# Fitting a nanobody to a YlbF family regulator

The target, a YlbF family regulator from Enterococcus, presents a helical surface where long, basic side chains lie among acidic and nonpolar ones. A binder must accommodate those charges and make up for the water it strips from them. Every structure and binding effect described here is computed by a model that predicts complexes, not measured.

Target sequence, possibly a single domain of the protein: MIYDEAFFEIEDQIDSLVTVIKASETCRNYQIAKQTMHQDPVAQELMRTFSEKKLDFERIEAYGAYAPDFKEKKRAMRTAKRQLDLNEQVSEYRWSETQLQRLLDELTVAISTCFSPTVKVDAGSPFFQSKSSCGGNCHARG

Starting nanobody: EVQLVESGGGVVQPGGSLRLSCVASRILSDIDSMAWYRQTPGNQRDWLATINSDLETDYADSVKGRFTVSRDNAKNTVYLQMNSLRPEDTALYYCRDLDWGYWGQGTLVTVSS

Predicted complex (target, then binder):
Amino acid sequence: MIYDEAFFEIEDQIDSLVTVIKASETCRNYQIAKQTMHQDPVAQELMRTFSEKKLDFERIEAYGAYAPDFKEKKRAMRTAKRQLDLNEQVSEYRWSETQLQRLLDELTVAISTCFSPTVKVDAGSPFFQSKSSCGGNCHARG
Amino acid sequence: EVQLVESGGGVVQPGGSLRLSCVASRILSDIDSMAWYRQTPGNQRDWLATINSDLETDYADSVKGRFTVSRDNAKNTVYLQMNSLRPEDTALYYCRDLDWGYWGQGTLVTVSS
């Protein structure tokens, strides 16, 4: 890799992009929802309860119908999971996580799309001047 | 990555009906619980209905008797049948995989004369 002026300009733009992403409403909503869920005693208790019921069921799961309390432990685990998943703070965290993941996925696709057809077509021949999908459309969504 | 794609939204008159679909990118039979939510501008998403792998359902009071959730694991699809629609049902409707916490992108339902 060549550390020329263009490379260092790329690093500066990456730093700027990361700064903008971290300041975005999407990223701020994620951090707030994560902190709120972590600090919410109801959400934390629901997480602890589900973990406990899950371990109780997993210890006897291999025995199936021969386990004396298979049905009861399965139902207890499912009830705890449902209460956890429907908790508002947990739900907001998962929503905000999905939105942030979508933002990052869109950025990754946009960057990749700019390079794949143009770099491969133009790399071998300076005389080949075709309409590249990346040249005029680097910000296009597929 | 798990993707959920809602469809079936649109514009309907009050008293009308719509059926929303949510297609999952992974085998739906591996997902125990699915849910429907909706969101109006400026508000958080409201839970509407849940359906588990044993086809047990539960509903929010605001939609009980008007909305019916169902699932077809062979088609990897969860449905929301919405009847007797009202202007206050106007919202973005989301499906959610409760097991892994994934959300769809939403489908818009507008109930207006």

Residues are numbered sequentially along each chain, without an antibody numbering scheme. Each variant is built from and compared with the incumbent, the best design up to that point.

## L98->F

What follows when a leucine in the binder's CDR3 becomes aromatic?

Prediction: Binding improves, and this variant becomes the incumbent. Like leucine, F98 rests against target D85 and L86 while its backbone hydrogen-bonds to target K81. The partners are unchanged, so the broader ring may simply cover this patch better.

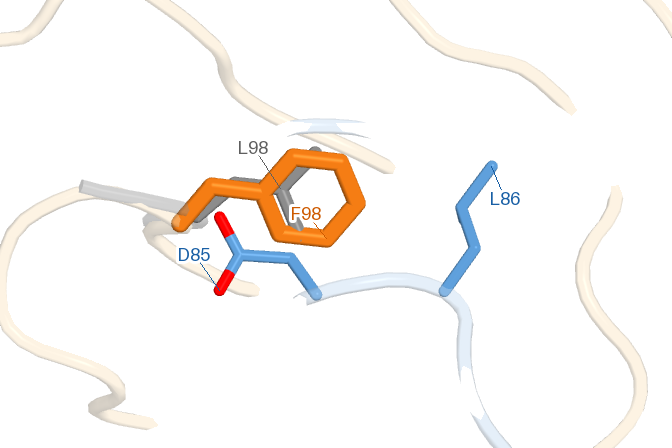
L98->F beside target D85 and L86, with the old side chain gray, the new one orange and target residues blue. Dashes in these pictures mark polar contacts in a single prediction; the text counts only contacts that most of the models share.

## N52->Y

How does the binder's CDR2 respond to tyrosine in place of a small amide?

Prediction: The replacement impairs binding. N52 only grazes target R78, whereas Y52 lies against it, and binder E56 gains a salt bridge to that arginine. However, binder S53 loses its hydrogen bond to R78, and F98 loses contact with target L86. The ring seems to disturb more than it adds.

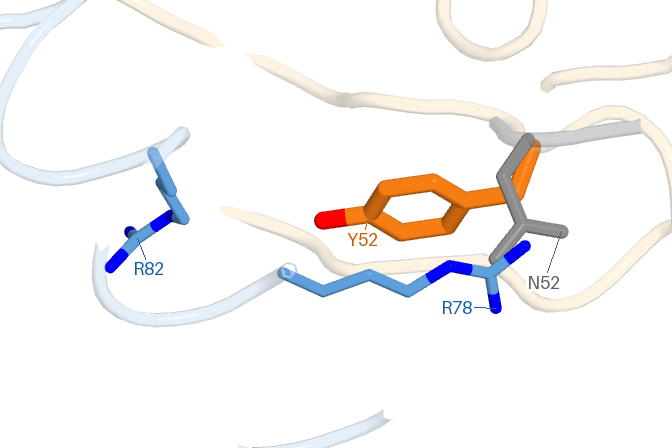
N52->Y with target R78 and R82, the old binder overlaid on the new pose.

## D58->G

What happens when this CDR2 aspartate loses its side chain?

Prediction: Binding is severely impaired, and the model finds no reliable placement for the binder. D58 forms a salt bridge with target R82 in the starting design but only brushes it in the incumbent, so direct contact hardly explains the result. Glycine may loosen the backbone or remove useful negative charge.

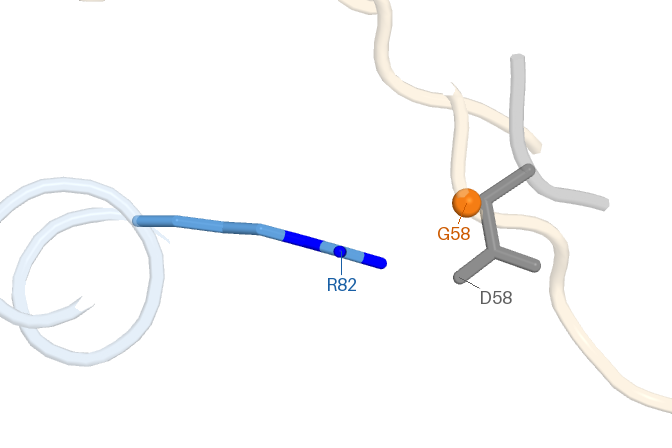
D58->G with target R82.

## S53->D and D54->Y

Suppose the CDR2 aspartate moves back one position and tyrosine takes its place?

Prediction: The pair impairs binding. D53 makes a salt bridge to target R78 where serine offered a hydrogen bond, Y54 trades a salt bridge for packing against the same arginine, and the binder repositions. The location of the charge may matter, though neither replacement is isolated.

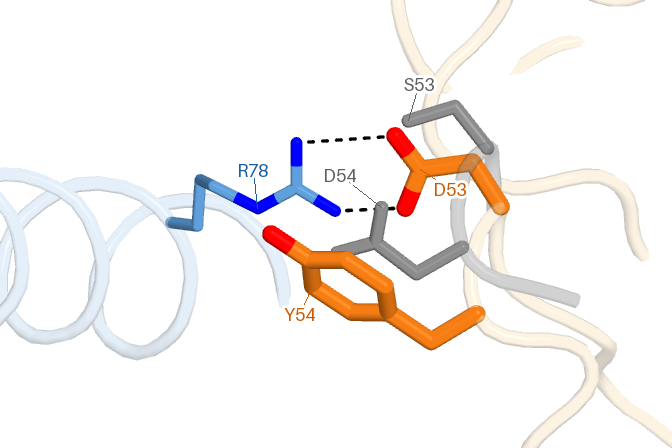
S53->D and D54->Y with target R78.

## G101->N

What does adding an amide side chain at this CDR3 glycine do?

Prediction: It improves binding and joins F98 in the incumbent. Glycine scarcely reaches target R94 and T98. Asparagine nestles against R94, hydrogen-bonds to its backbone, and bonds to T98 through both side chain and backbone. Elsewhere, binder Q44 gains contact with target E92, while binder R96 stops packing against target S91. A short amide appears well matched to these polar groups.

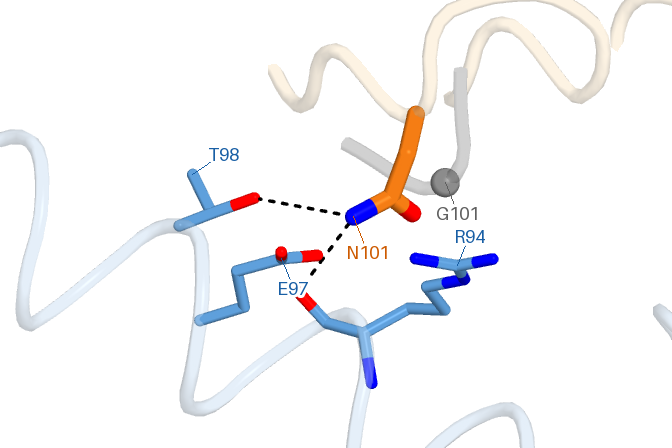
G101->N with target R94, E97 and T98.

## S53->P

How does a backbone-constraining proline fare at this CDR2 position?

Prediction: Binding is impaired. The serine's hydrogen bond to target R78 disappears, proline finds no lasting partner, and neighboring binder D54 loses its salt bridge to R78. Proline lacks a hydroxyl and may also bend the loop unfavorably.

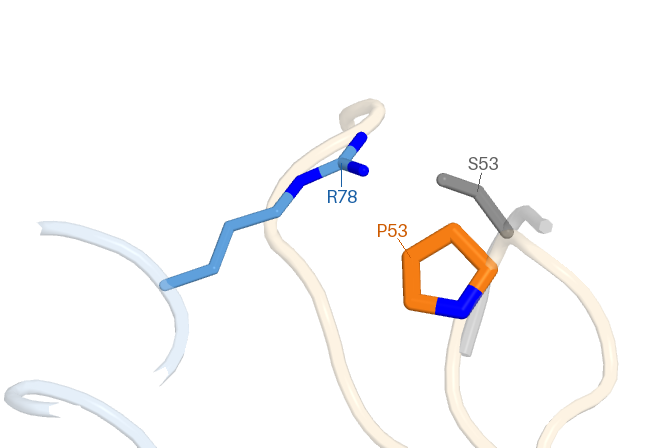
S53->P with target R78.

## L55->E

What is the effect of turning the CDR2 leucine into an acid?

Prediction: Binding is essentially unchanged, so leucine stays. Neither side chain engages the target consistently, which probably leaves the added charge without a partner. Elsewhere, binder R96 comes near the like-charged target R94, at no evident net cost.

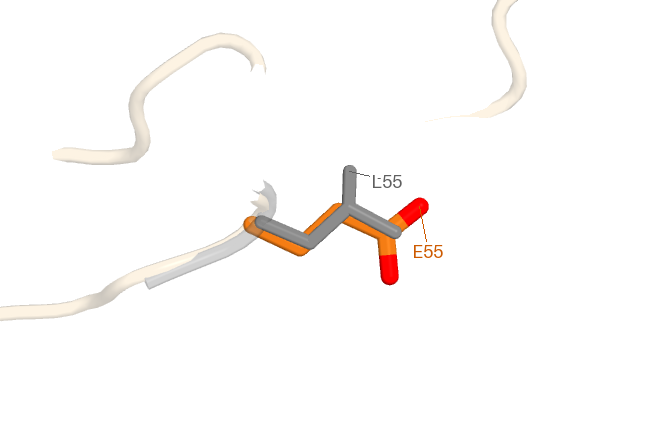
L55->E, with no target residue near enough to draw.

## S29->Q

Does a longer polar side chain in CDR1 make a difference?

Prediction: Binding stays about level, and serine is kept. Both residues lack a persistent target contact, so the extra reach apparently goes unused. Binder G104 loses its backbone hydrogen bond to target R102 without noticeably changing the outcome.

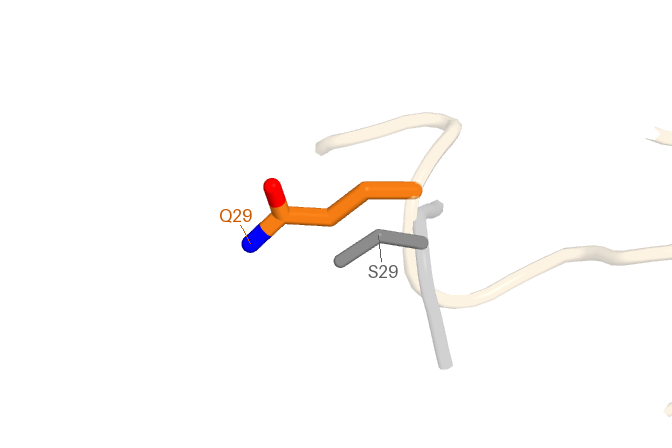
S29->Q, with no target residue within drawing range.

## N101->M

What if the CDR3 amide gives way to a flexible, nonpolar chain?

Prediction: This greatly impairs binding. Methionine still leans on target R94 but makes none of asparagine's hydrogen bonds to R94 and T98. The binder settles differently, and its Q44 parts from target E92. Taken with G101->N, this suggests that the position rewards a compact polar group more than bulk.

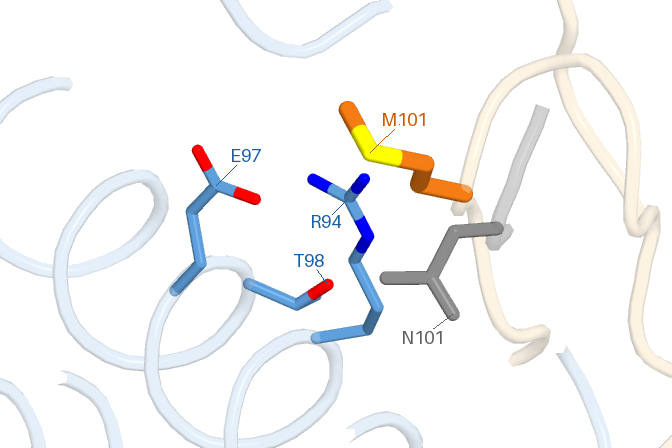
N101->M with target R94, E97 and T98.

## S53->P and D54->E

How does proline in CDR2 perform alongside a longer acid?

Prediction: Together they impair binding. E54 preserves the salt bridge to target R78, but P53 merely skims the arginine that serine hydrogen-bonds to, and binder G104 loses its backbone bond to target R102. Proline is also unfavorable alone, so it is the likelier cause; glutamate's own effect is unknown.

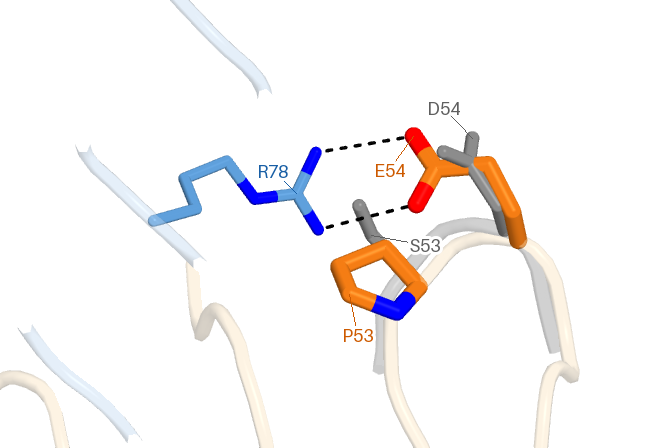
S53->P and D54->E with target R78.

## D32->R

What comes of reversing a charge in CDR1?

Prediction: The reversal impairs binding. D32 forms a salt bridge with target R78, whereas R32 holds no stable contact, plausibly because the two arginines repel. Binder R96 regains packing against target S91, but N101 loses hydrogen bonds to target T98 and the R94 backbone.

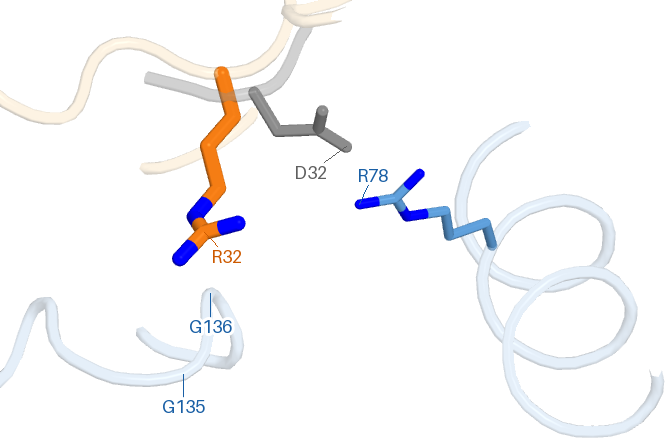
D32->R with target R78, G135 and G136, the old binder overlaid on the new pose.

## N52->Y and E56->A

What results from combining a tyrosine with the removal of a CDR2 acid?

Prediction: Binding is impaired. Where N52 lightly touches target R78, Y52 now lies against target R82. Alanine gives up the salt bridge between E56 and target R75 and gains nothing. The binder's D54 salt bridge to R78 and G104 backbone bond to target R102 also go. Both tyrosine variants disrupt nearby polar contacts, suggesting a poor fit for the ring.

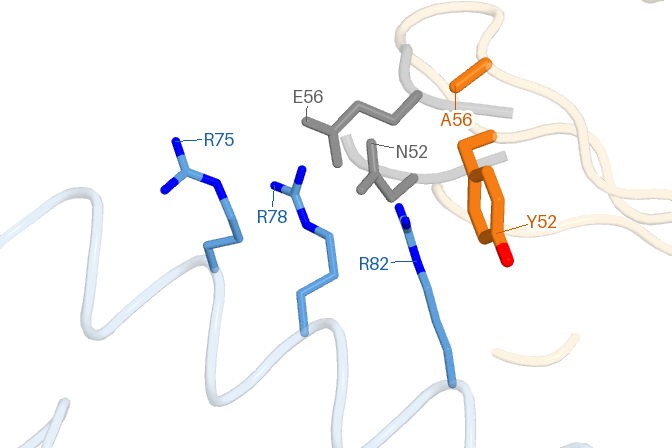
N52->Y and E56->A with target R75, R78 and R82.

## D32->S and F98->R

How does the binder fare with a neutral CDR1 residue here and an arginine in CDR3?

Prediction: Binding is heavily impaired, with no dependable bound arrangement from which to read new contacts. The replacements remove the acid paired with target R78 and the ring covering target D85 and L86. Both make the binder more positive opposite a basic helix, a plausible problem, but their contributions cannot be separated.

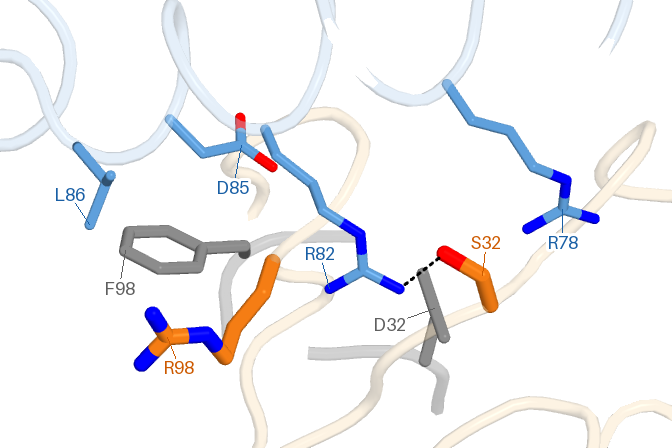
D32->S and F98->R with target R78, R82, D85 and L86.

## D32->G and R96->K

What about glycine in CDR1 together with a swap of basic residues in CDR3?

Prediction: The combination sharply impairs binding. G32 cannot form the salt bridge to target R78. R96 hydrogen-bonds to target S91 and the D85 backbone, while lysine, lacking the branched guanidinium, only grazes target D85 and R94. Binder D54 also loses its R78 bridge, and N101 loses bonds to target R94 and T98. New contacts, from the binder's D30 backbone to R78 and from F98 to target R82, apparently fail to compensate. Either replacement could be responsible.

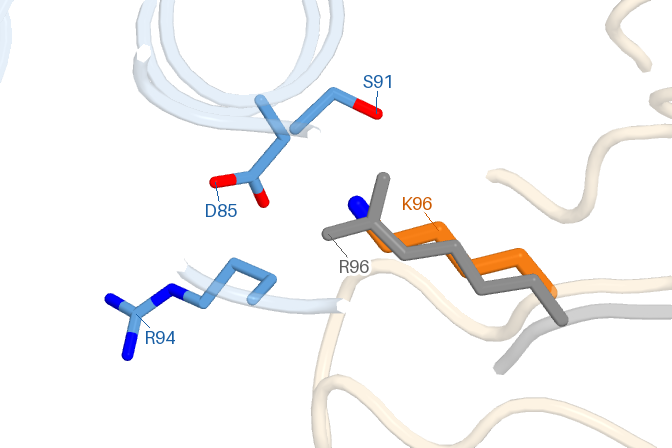
R96->K with target D85, S91 and R94.

## N52->D and E56->P

What happens when CDR2 gains an acid at one position and exchanges another for proline?

Prediction: Binding improves, and both replacements enter the incumbent. D52 turns a glancing contact with target R78 into a salt bridge. P56 gives up the bridge to target R75, but its backbone accepts a hydrogen bond from target R82. As the binder reseats, its D54 gains a salt bridge to target K74, and L55 comes to rest against R78 and R82. The closer CDR2 fit seems to outweigh N101's lost bonds to target T98 and the R94 backbone. The credit belongs to the pair.

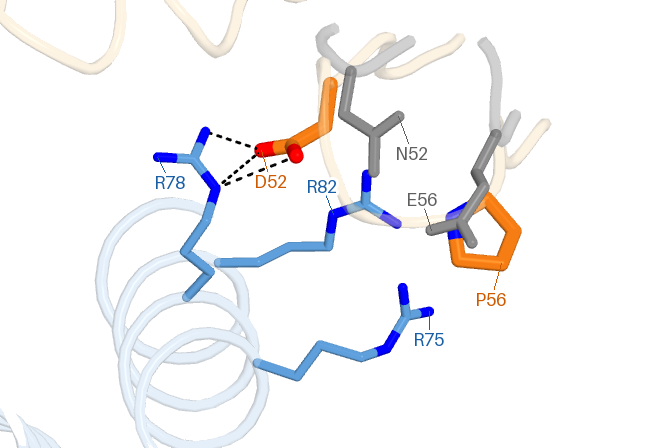
N52->D and E56->P with target R75, R78 and R82.

## The resulting design

The best design carries N52->D, E56->P, L98->F and G101->N. Its interface is modelled with confidence, and it is predicted to bind far better than the starting nanobody.

Final sequence: EVQLVESGGGVVQPGGSLRLSCVASRILSDIDSMAWYRQTPGNQRDWLATIDSDLPTDYADSVKGRFTVSRDNAKNTVYLQMNSLRPEDTALYYCRDFDWNYWGQGTLVTVSS

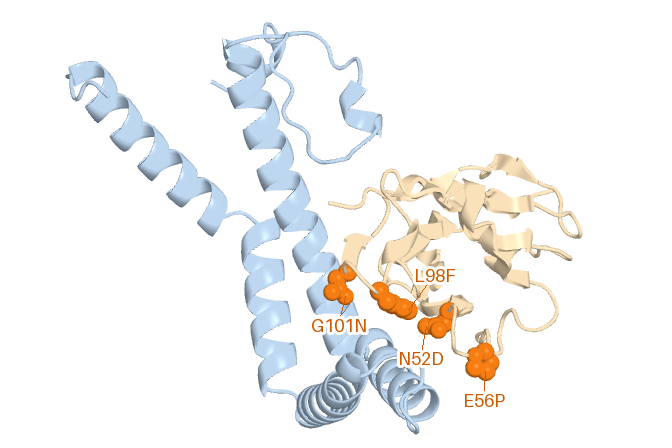
The final complex, with the target pale blue, the binder pale orange and side chains that differ from the start as orange spheres.

## What this target wants

The predictions favor short acids at binder positions 32, 52 and 54, gathered around target R78, with D54 also reaching target K74. Binder L55 lies along the nearby arginines, and the P56 backbone meets target R82. In CDR3 they favor an aromatic ring at 98 over target D85 and L86, a small amide at 101 beside target R94, and keeping R96 for its hydrogen bonds.

The binder's framework, never varied here, carries the rest of the modelled interface: R45 pairs with target E92, W47 covers target L86, R45, Y94 and W103 surround target W95, and residues 103 to 105 meet target R102.

The predictions disfavor positive charge at binder position 32, tyrosine at 52, proline at 53, glycine at 58 and methionine at 101. They also argue against giving up D32 together with either R96 or F98.